The target is a DUF2188 domain-containing protein from Wolbachia pipientis.

Target sequence: MTMQRRSTQRQSGEGKVFIHVTPSKNDSKWHVKEIGSKDEPRVYDTKEQAVKEAERDAREKSAREDVKSHVVIHDEHGKFEVVENFESH

Starting minibinder sequence: SLRFINMLFESEKDPSDRVRVNVVVDDKGNARVTYRGKHAVGTFNLDVDPKERNINIAALVFMEVRRRVPGLRLASASLSPSDLQ

The two are predicted to dock like this:
């Protein structure tokens, strides 16, 4: 029973959305980019601004497309730090 | 070929209380996750896209480990080379 619930992440072809918040070493800015997207990263002056905008994007995308969205936040050194999860409801 | 993700978590209440996480991902997207610490041990599987990036798999593992063992923060992660920006 519990093993089947762990396997349910393979549901019906719906993709998961991953939005990354990363520091840019070139200009001390912070980038927000959806993985797999052709769009250029959006650029913000601070980590806090980038996280806020990534959270907004994730929430809106989850609501509009009825998918799970994940905001993957990196630290000042570019290392994986924390993940926030957003669902459509 | 197999892909590997290793993560080290620390308890927020006691940083000496660690949970080590090992992930093995096969070429079909089956990810077997084992975690072990002083007060917690377990295993679970995730089904992911075979082409899914290791950093995204790590994000999924991060969430599930913290759901099973509350109060952890990530101390370090080591991922097989395959992450692209």
């Amino acid at each position: 029973m519990t093993m089947q619930r762990r396997s349910t992440q393979r549901q019906s072809g719906e993709g998961k959305v991953f939005i990354h918040v990363t520091p840019s070493k070139n200009d001390s800015k912070w980038h927000v980019k959806e993985i797999g997207s052709k769009d250029e990263p959006r650029v913000y002056d601070t980590k806090e601004q980038a996280v806020k905008e990534a959270e907004r994007d994730a929430r809106e995308k989850s609501a509009r497309e009825d998918v799970k969205s994940h905001v993957v936040i990196h630290d000042e050194h570019g290392k994986f730090e924390v993940v926030e999860n957003f669902e459509s409801h | 070929s197999l892909r590997f993700i290793n993560m080290l978590f620390e308890s927020e209440k006691d940083p000496s209380d660690r949970v080590r996480v090992n992930v093995v991902v096969d070429d079909k997207g089956n990810a077997r996750v084992t975690y072990r610490g002083k007060h917690a041990v377990g295993t679970f599987n995730l089904d992911v896209d075979p082409k899914e990036r290791n950093i995204n798999i790590a994000a999924l593992v991060f969430m599930e480990v913290r759901r099973r063992v509350p109060g952890l923060r990530l101390a370090s992660a080591s991922l097989s080379p395959s992450d692209l920006q």

All structures and outcomes here are computed predictions, and none has been confirmed by experiment.

The first trial, F62L in helix 1 of the binder, ranks better than the starting design. The phenylalanine lies against target F80, V82 and V83, whereas leucine keeps only F80. Contacts also rearrange nearby: binder E52 and N56 gain target F18 and I35, respectively, and binder A59 trades target V83 for V72. The benefit may come from this reseating. The variant becomes the template, the running best on which further changes are made.

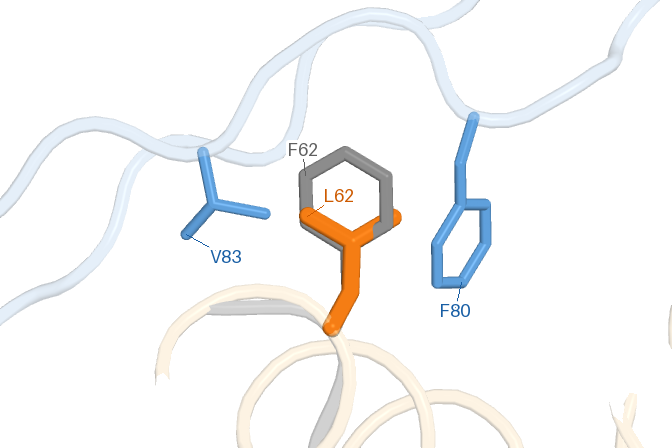
F62L beside target F80 and V83, with the old binder laid onto the new pose, the old side chain gray, the new one orange and target residues blue. Here and below, any dashes link polar atoms that lie close in one sampled model; the description keeps to bonds found in a majority of the models.

L60I, in the same helix, ranks far worse and is dropped. Leucine rests against target F18 and H70, but with isoleucine the binder cannot be placed reliably. The two are equal in size and both hydrophobic, so shape may be what matters, with branching next to the backbone fitting poorly against these rings.

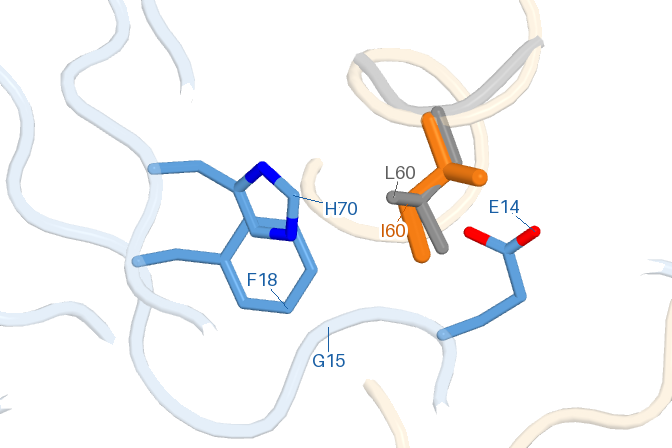
L60I laid onto the earlier design's pose, near target F18 and H70.

Further along helix 1, R66K is computed to be unfavorable. Arginine donates a hydrogen bond to the backbone of target E81, while lysine only grazes that residue. The longer reach of the guanidinium group probably makes the bond possible, and R66 stays.

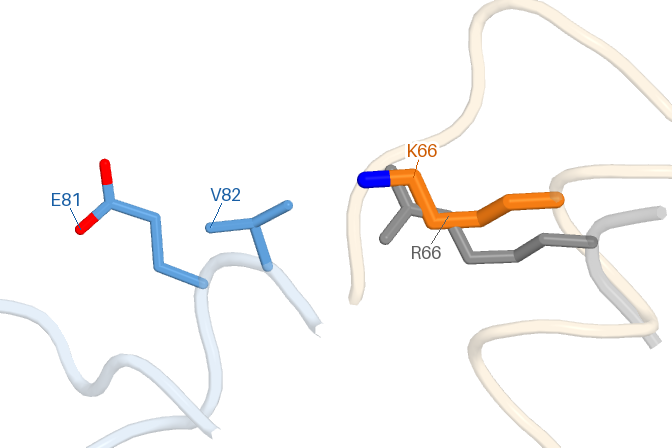
R66K with target E81 and V82.

Changing its neighbor, R67L, greatly reduces predicted binding. This arginine has no persistent partner on the target, yet the leucine variant yields no trustworthy model of the complex. The contacts do not explain the loss, and the template keeps R67.

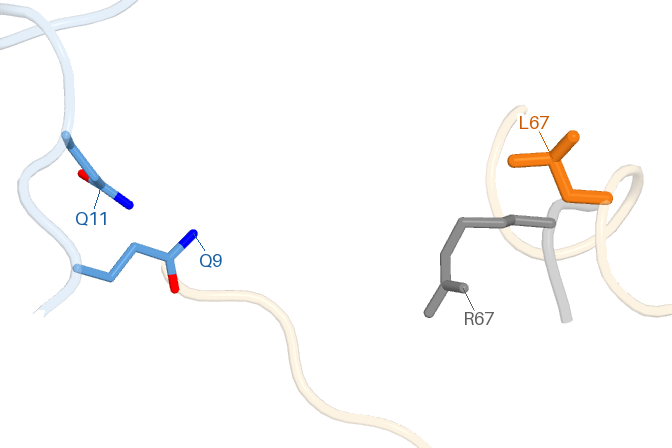
R67L near target Q9 and Q11.

In strand 4 of the binder, N45V ranks far worse and is discarded. Asparagine makes no lasting target contact, while valine lies against target R10 and forms backbone hydrogen bonds with Q9 and Q11. Binder D47 also pairs with the backbone of target Q11 and G13. Meanwhile, binder E52, N56 and A59 lose the contacts gained in the first trial, so the strand pairing may come at the expense of the helix's fit.

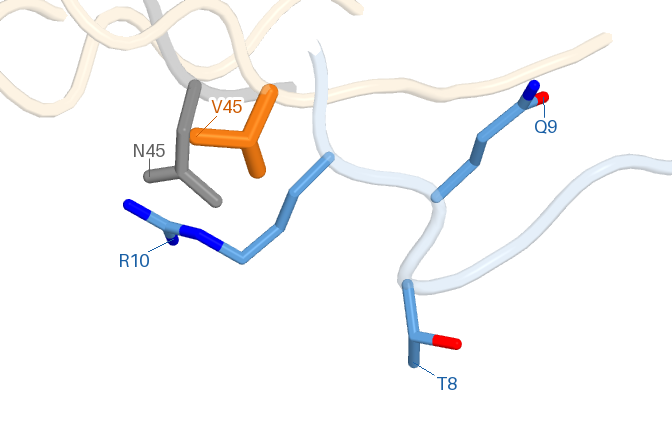
N45V alongside target T8, Q9 and R10.

The combination V41E/N45T/R53H/S76T improves predicted binding and becomes the template. In strand 4, E41 just brushes target R6, and T45 makes the same contacts with target Q9, R10 and Q11 that valine did. Loop residue H53 lies on target I35 as the arginine did, and position 76 in strand 5 remains without a steady partner. Binder N56 gains a hydrogen bond to the I35 backbone, while binder M63 loses target N85. No single change can take the credit, and strand pairing alone is an unlikely explanation because N45V produced it too.

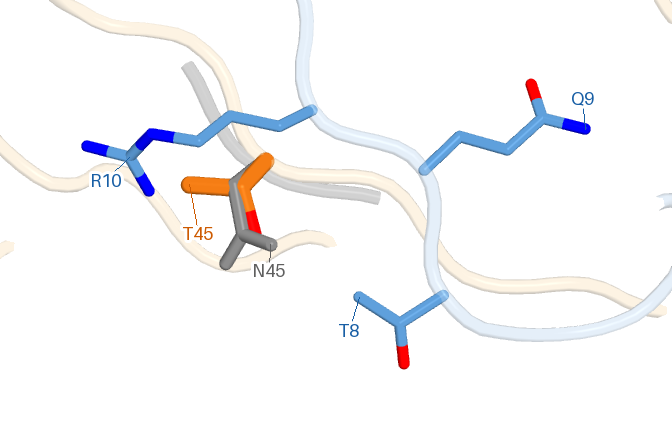
N45T alongside target T8, Q9 and R10.

With E41M, predicted binding is essentially unchanged. A glancing contact with target R6 gives way to packing against target M3. Such a hydrophobic contact near the target's N-terminus apparently adds little, and E41 is retained.

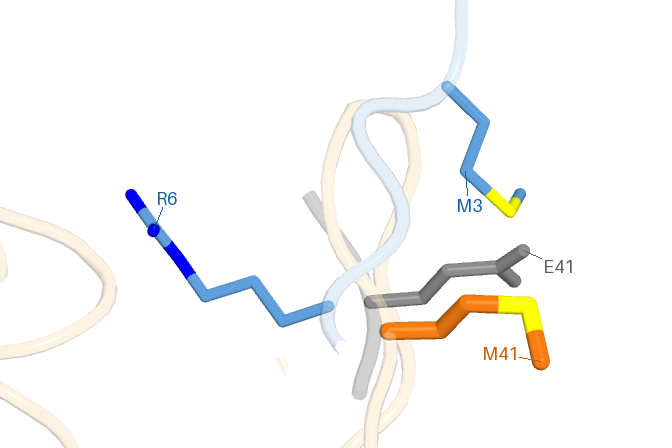
E41M with target M3 and R6.

Back in helix 1, N56S is computed to be strongly unfavorable. Asparagine fits against target F18 and I35 and hydrogen bonds to both H20 and the I35 backbone. With serine, no dependable binding position emerges. Its hydroxyl is probably too short to span the partners that the amide joins, so N56 stays.

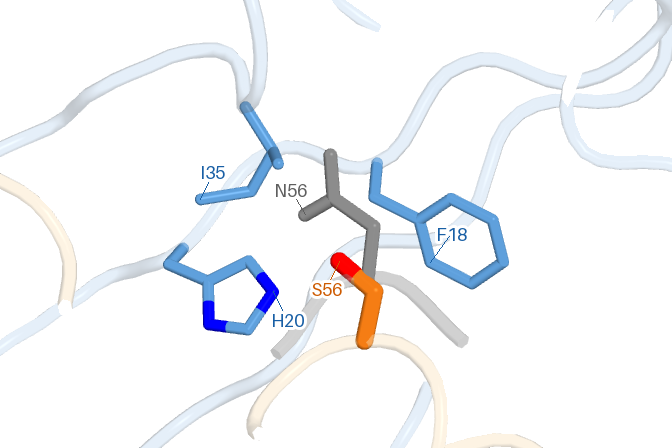
N56S among target F18, H20 and I35.

L60N ranks far worse and is set aside. In this template the leucine contacts target G13, F18 and H70, and replacing it leaves the binder's placement uncertain. Burying an amide against these rings would likely cost hydration while giving up hydrophobic packing. Together with L60I, this suggests that the site needs both the shape and the nonpolar character of leucine.

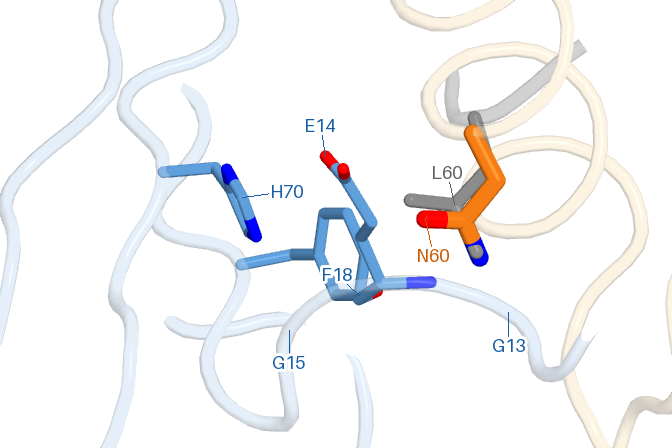
L60N near target G13, F18 and H70.

Predicted binding is reduced by I55V, early in helix 1. Isoleucine reaches target H20, I35 and F80, whereas valine, a carbon shorter, loses I35. The hydrogen bond from binder N56 to the I35 backbone also disappears. The extra carbon seems to help hold this target loop against the helix, and I55 is kept.

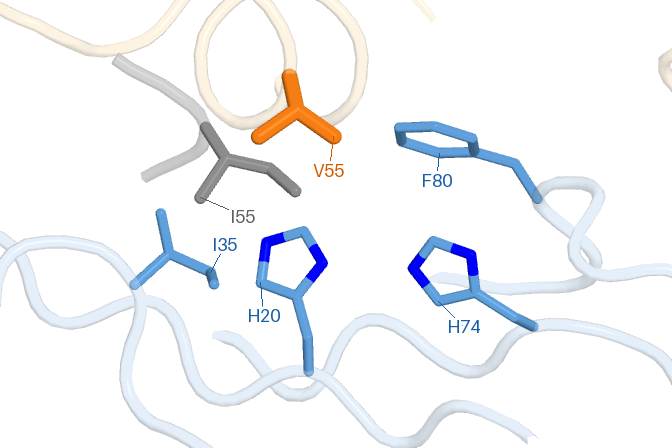
I55V with target H20, I35, H74 and F80.

L62F, which restores the starting residue, ranks far better and gives the new template. Leucine touches only target F80, while the aromatic ring extends across F80, E81, V82 and V83. A backbone hydrogen bond between binder A75 and target K79 is lost. Broader coverage cannot be the whole reason, since leucine was preferred in the first trial. The two backgrounds differ by V41E/N45T/R53H/S76T, which may seat the helix in a way that better suits the ring.

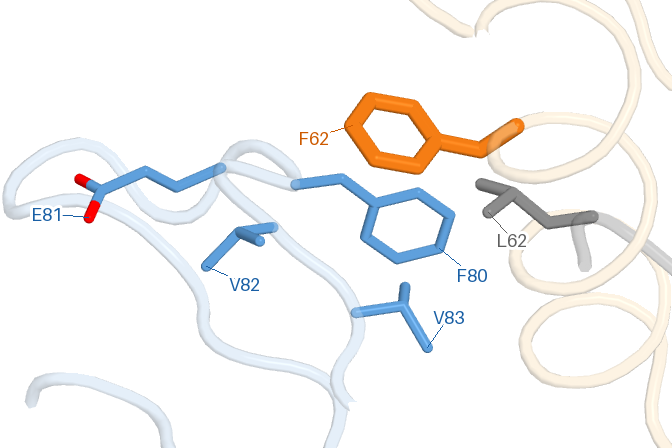
L62F against target F80, E81, V82 and V83.

In strand 4, D47E ranks about the same as the template, which keeps D47. Aspartate only skims target Q9 and Q11. The longer glutamate lies against target R10, forms a salt bridge with it and pairs through its backbone with Q11. These additions may merely offset the cost of desolvating charges and ordering flexible groups.

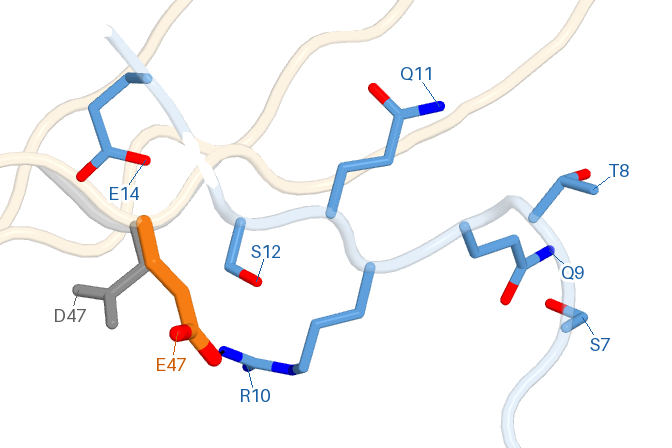
D47E beside target Q9, R10 and Q11.

F44W, on the same strand, is computed to be neutral and is not adopted. Phenylalanine has no consistent target contact, whereas tryptophan meets target Q9 and Q11 and hydrogen bonds to the latter. Binder L46 also reaches Q11. Again, more contact with the target's N-terminal stretch seems to be worth little.

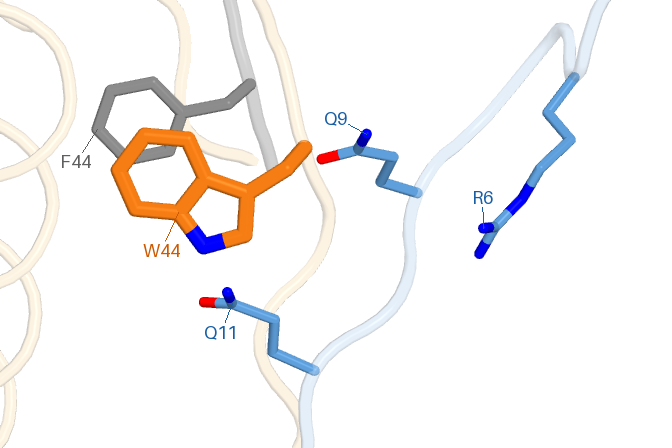
F44W with target R6, Q9 and Q11.

Together, L46E/L60F/M63N/A75G sharply reduce predicted binding, and the template stands. The binder shifts on the target. In helix 1, F60 gives up target F18 and H70 for a faint contact with K16, and N63 keeps target V83 but loses H70. E46 in strand 4 loses a marginal contact with target Q9, while G75 in strand 5 gains a backbone hydrogen bond to target K79. Binder N56 also loses its bond to target I35, and binder F62 slips off target V82. Disrupted packing around H70 is a plausible cause, though the changes cannot be separated.

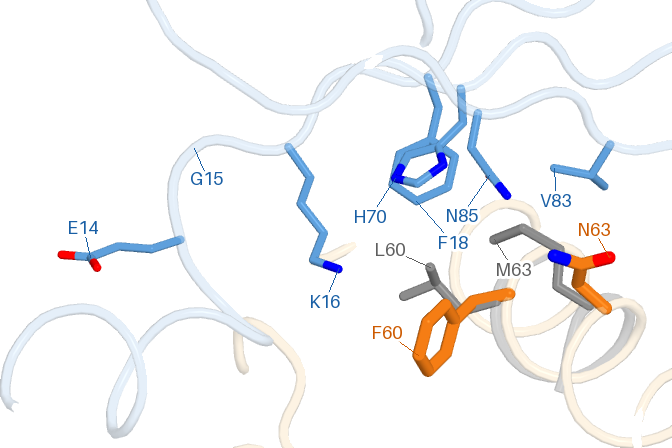
L60F/M63N with target K16, F18, H70 and V83.

D47Q leaves predicted binding about where it was and is not carried forward. Light contacts with target Q9 and Q11 are replaced by a backbone hydrogen bond to S12. Since aspartate, glutamate and glutamine rank alike, the negative charge at this strand position appears dispensable.

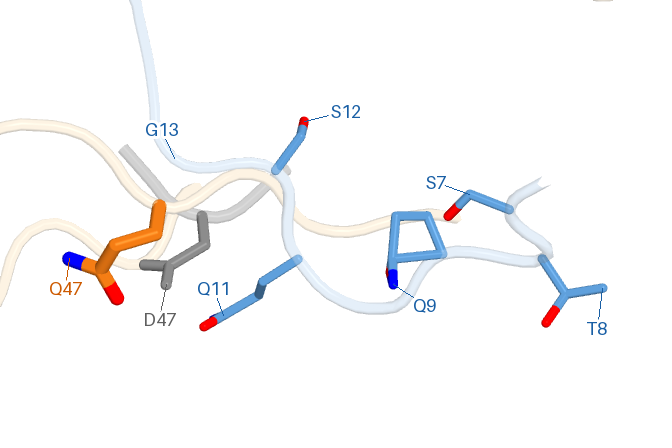
D47Q beside target Q9, Q11 and S12.

In strand 5, A75V ranks about level with the template, so alanine stays. Either side chain makes only marginal contact with target K79, and the added bulk seems to find nothing to fill.

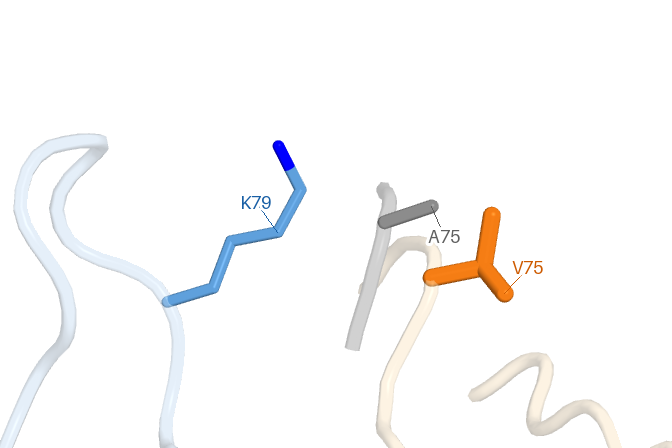
A75V next to target K79.

The set D49E/I55L/L60N/F62M is computed to be highly unfavorable and is rejected. Loop residue D49 has no regular target partner, but the others sit on the helix's binding face: I55 on target H20, I35 and F80, L60 on F18 and H70, and F62 on F80 through V83. The variant cannot be positioned with confidence. L60N alone had that effect in an earlier template and may be sufficient here, which leaves the other changes unjudged.

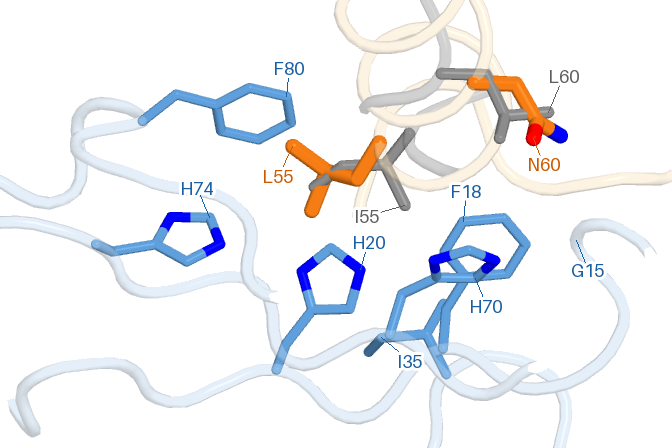
I55L/L60N among target F18, H20, I35, H70 and F80.

The best design overall is the template produced by L62F. It ranks far better than the start and has a confidently predicted interface. Because position 62 returns to phenylalanine, its net changes are V41E/N45T/R53H/S76T.

Final sequence: SLRFINMLFESEKDPSDRVRVNVVVDDKGNARVTYRGKHAEGTFTLDVDPKEHNINIAALVFMEVRRRVPGLRLATASLSPSDLQ

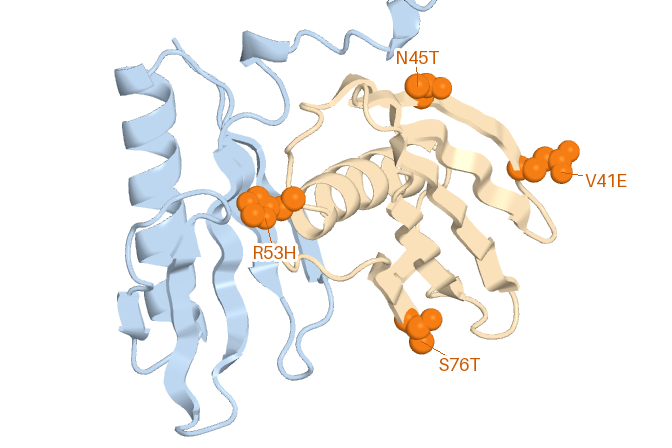
The whole final complex, with the target pale blue, the binder pale orange and the side chains that differ from the start as orange spheres.

For this target, the predictions favor a binder helix laid across the strands bearing F18, H20, H70, V72 and V83, with loop residues I35 and F80 alongside. On the binder, they favor isoleucine at 55 to reach target I35, an asparagine amide at 56 to bond with H20 and the I35 backbone, and leucine at 60 against F18 and H70. Arginine is preferred at 66 for the target E81 backbone, as is phenylalanine at 62 in the final background. In the modelled complex, the small binder residues A58 and A59, along with L74, also cover target F80, binder M63 rests on target H70 and V83, and binder H53 meets target I35, although none of these is varied alone.

The predictions argue against shortening binder residues 55, 56 or 66, placing isoleucine or a polar amide at 60, and introducing R67L or N45V. They give no reward for the extra contacts made from positions 41, 44 and 47 to the target's N-terminal stretch, and favor preserving the close fit of the helix.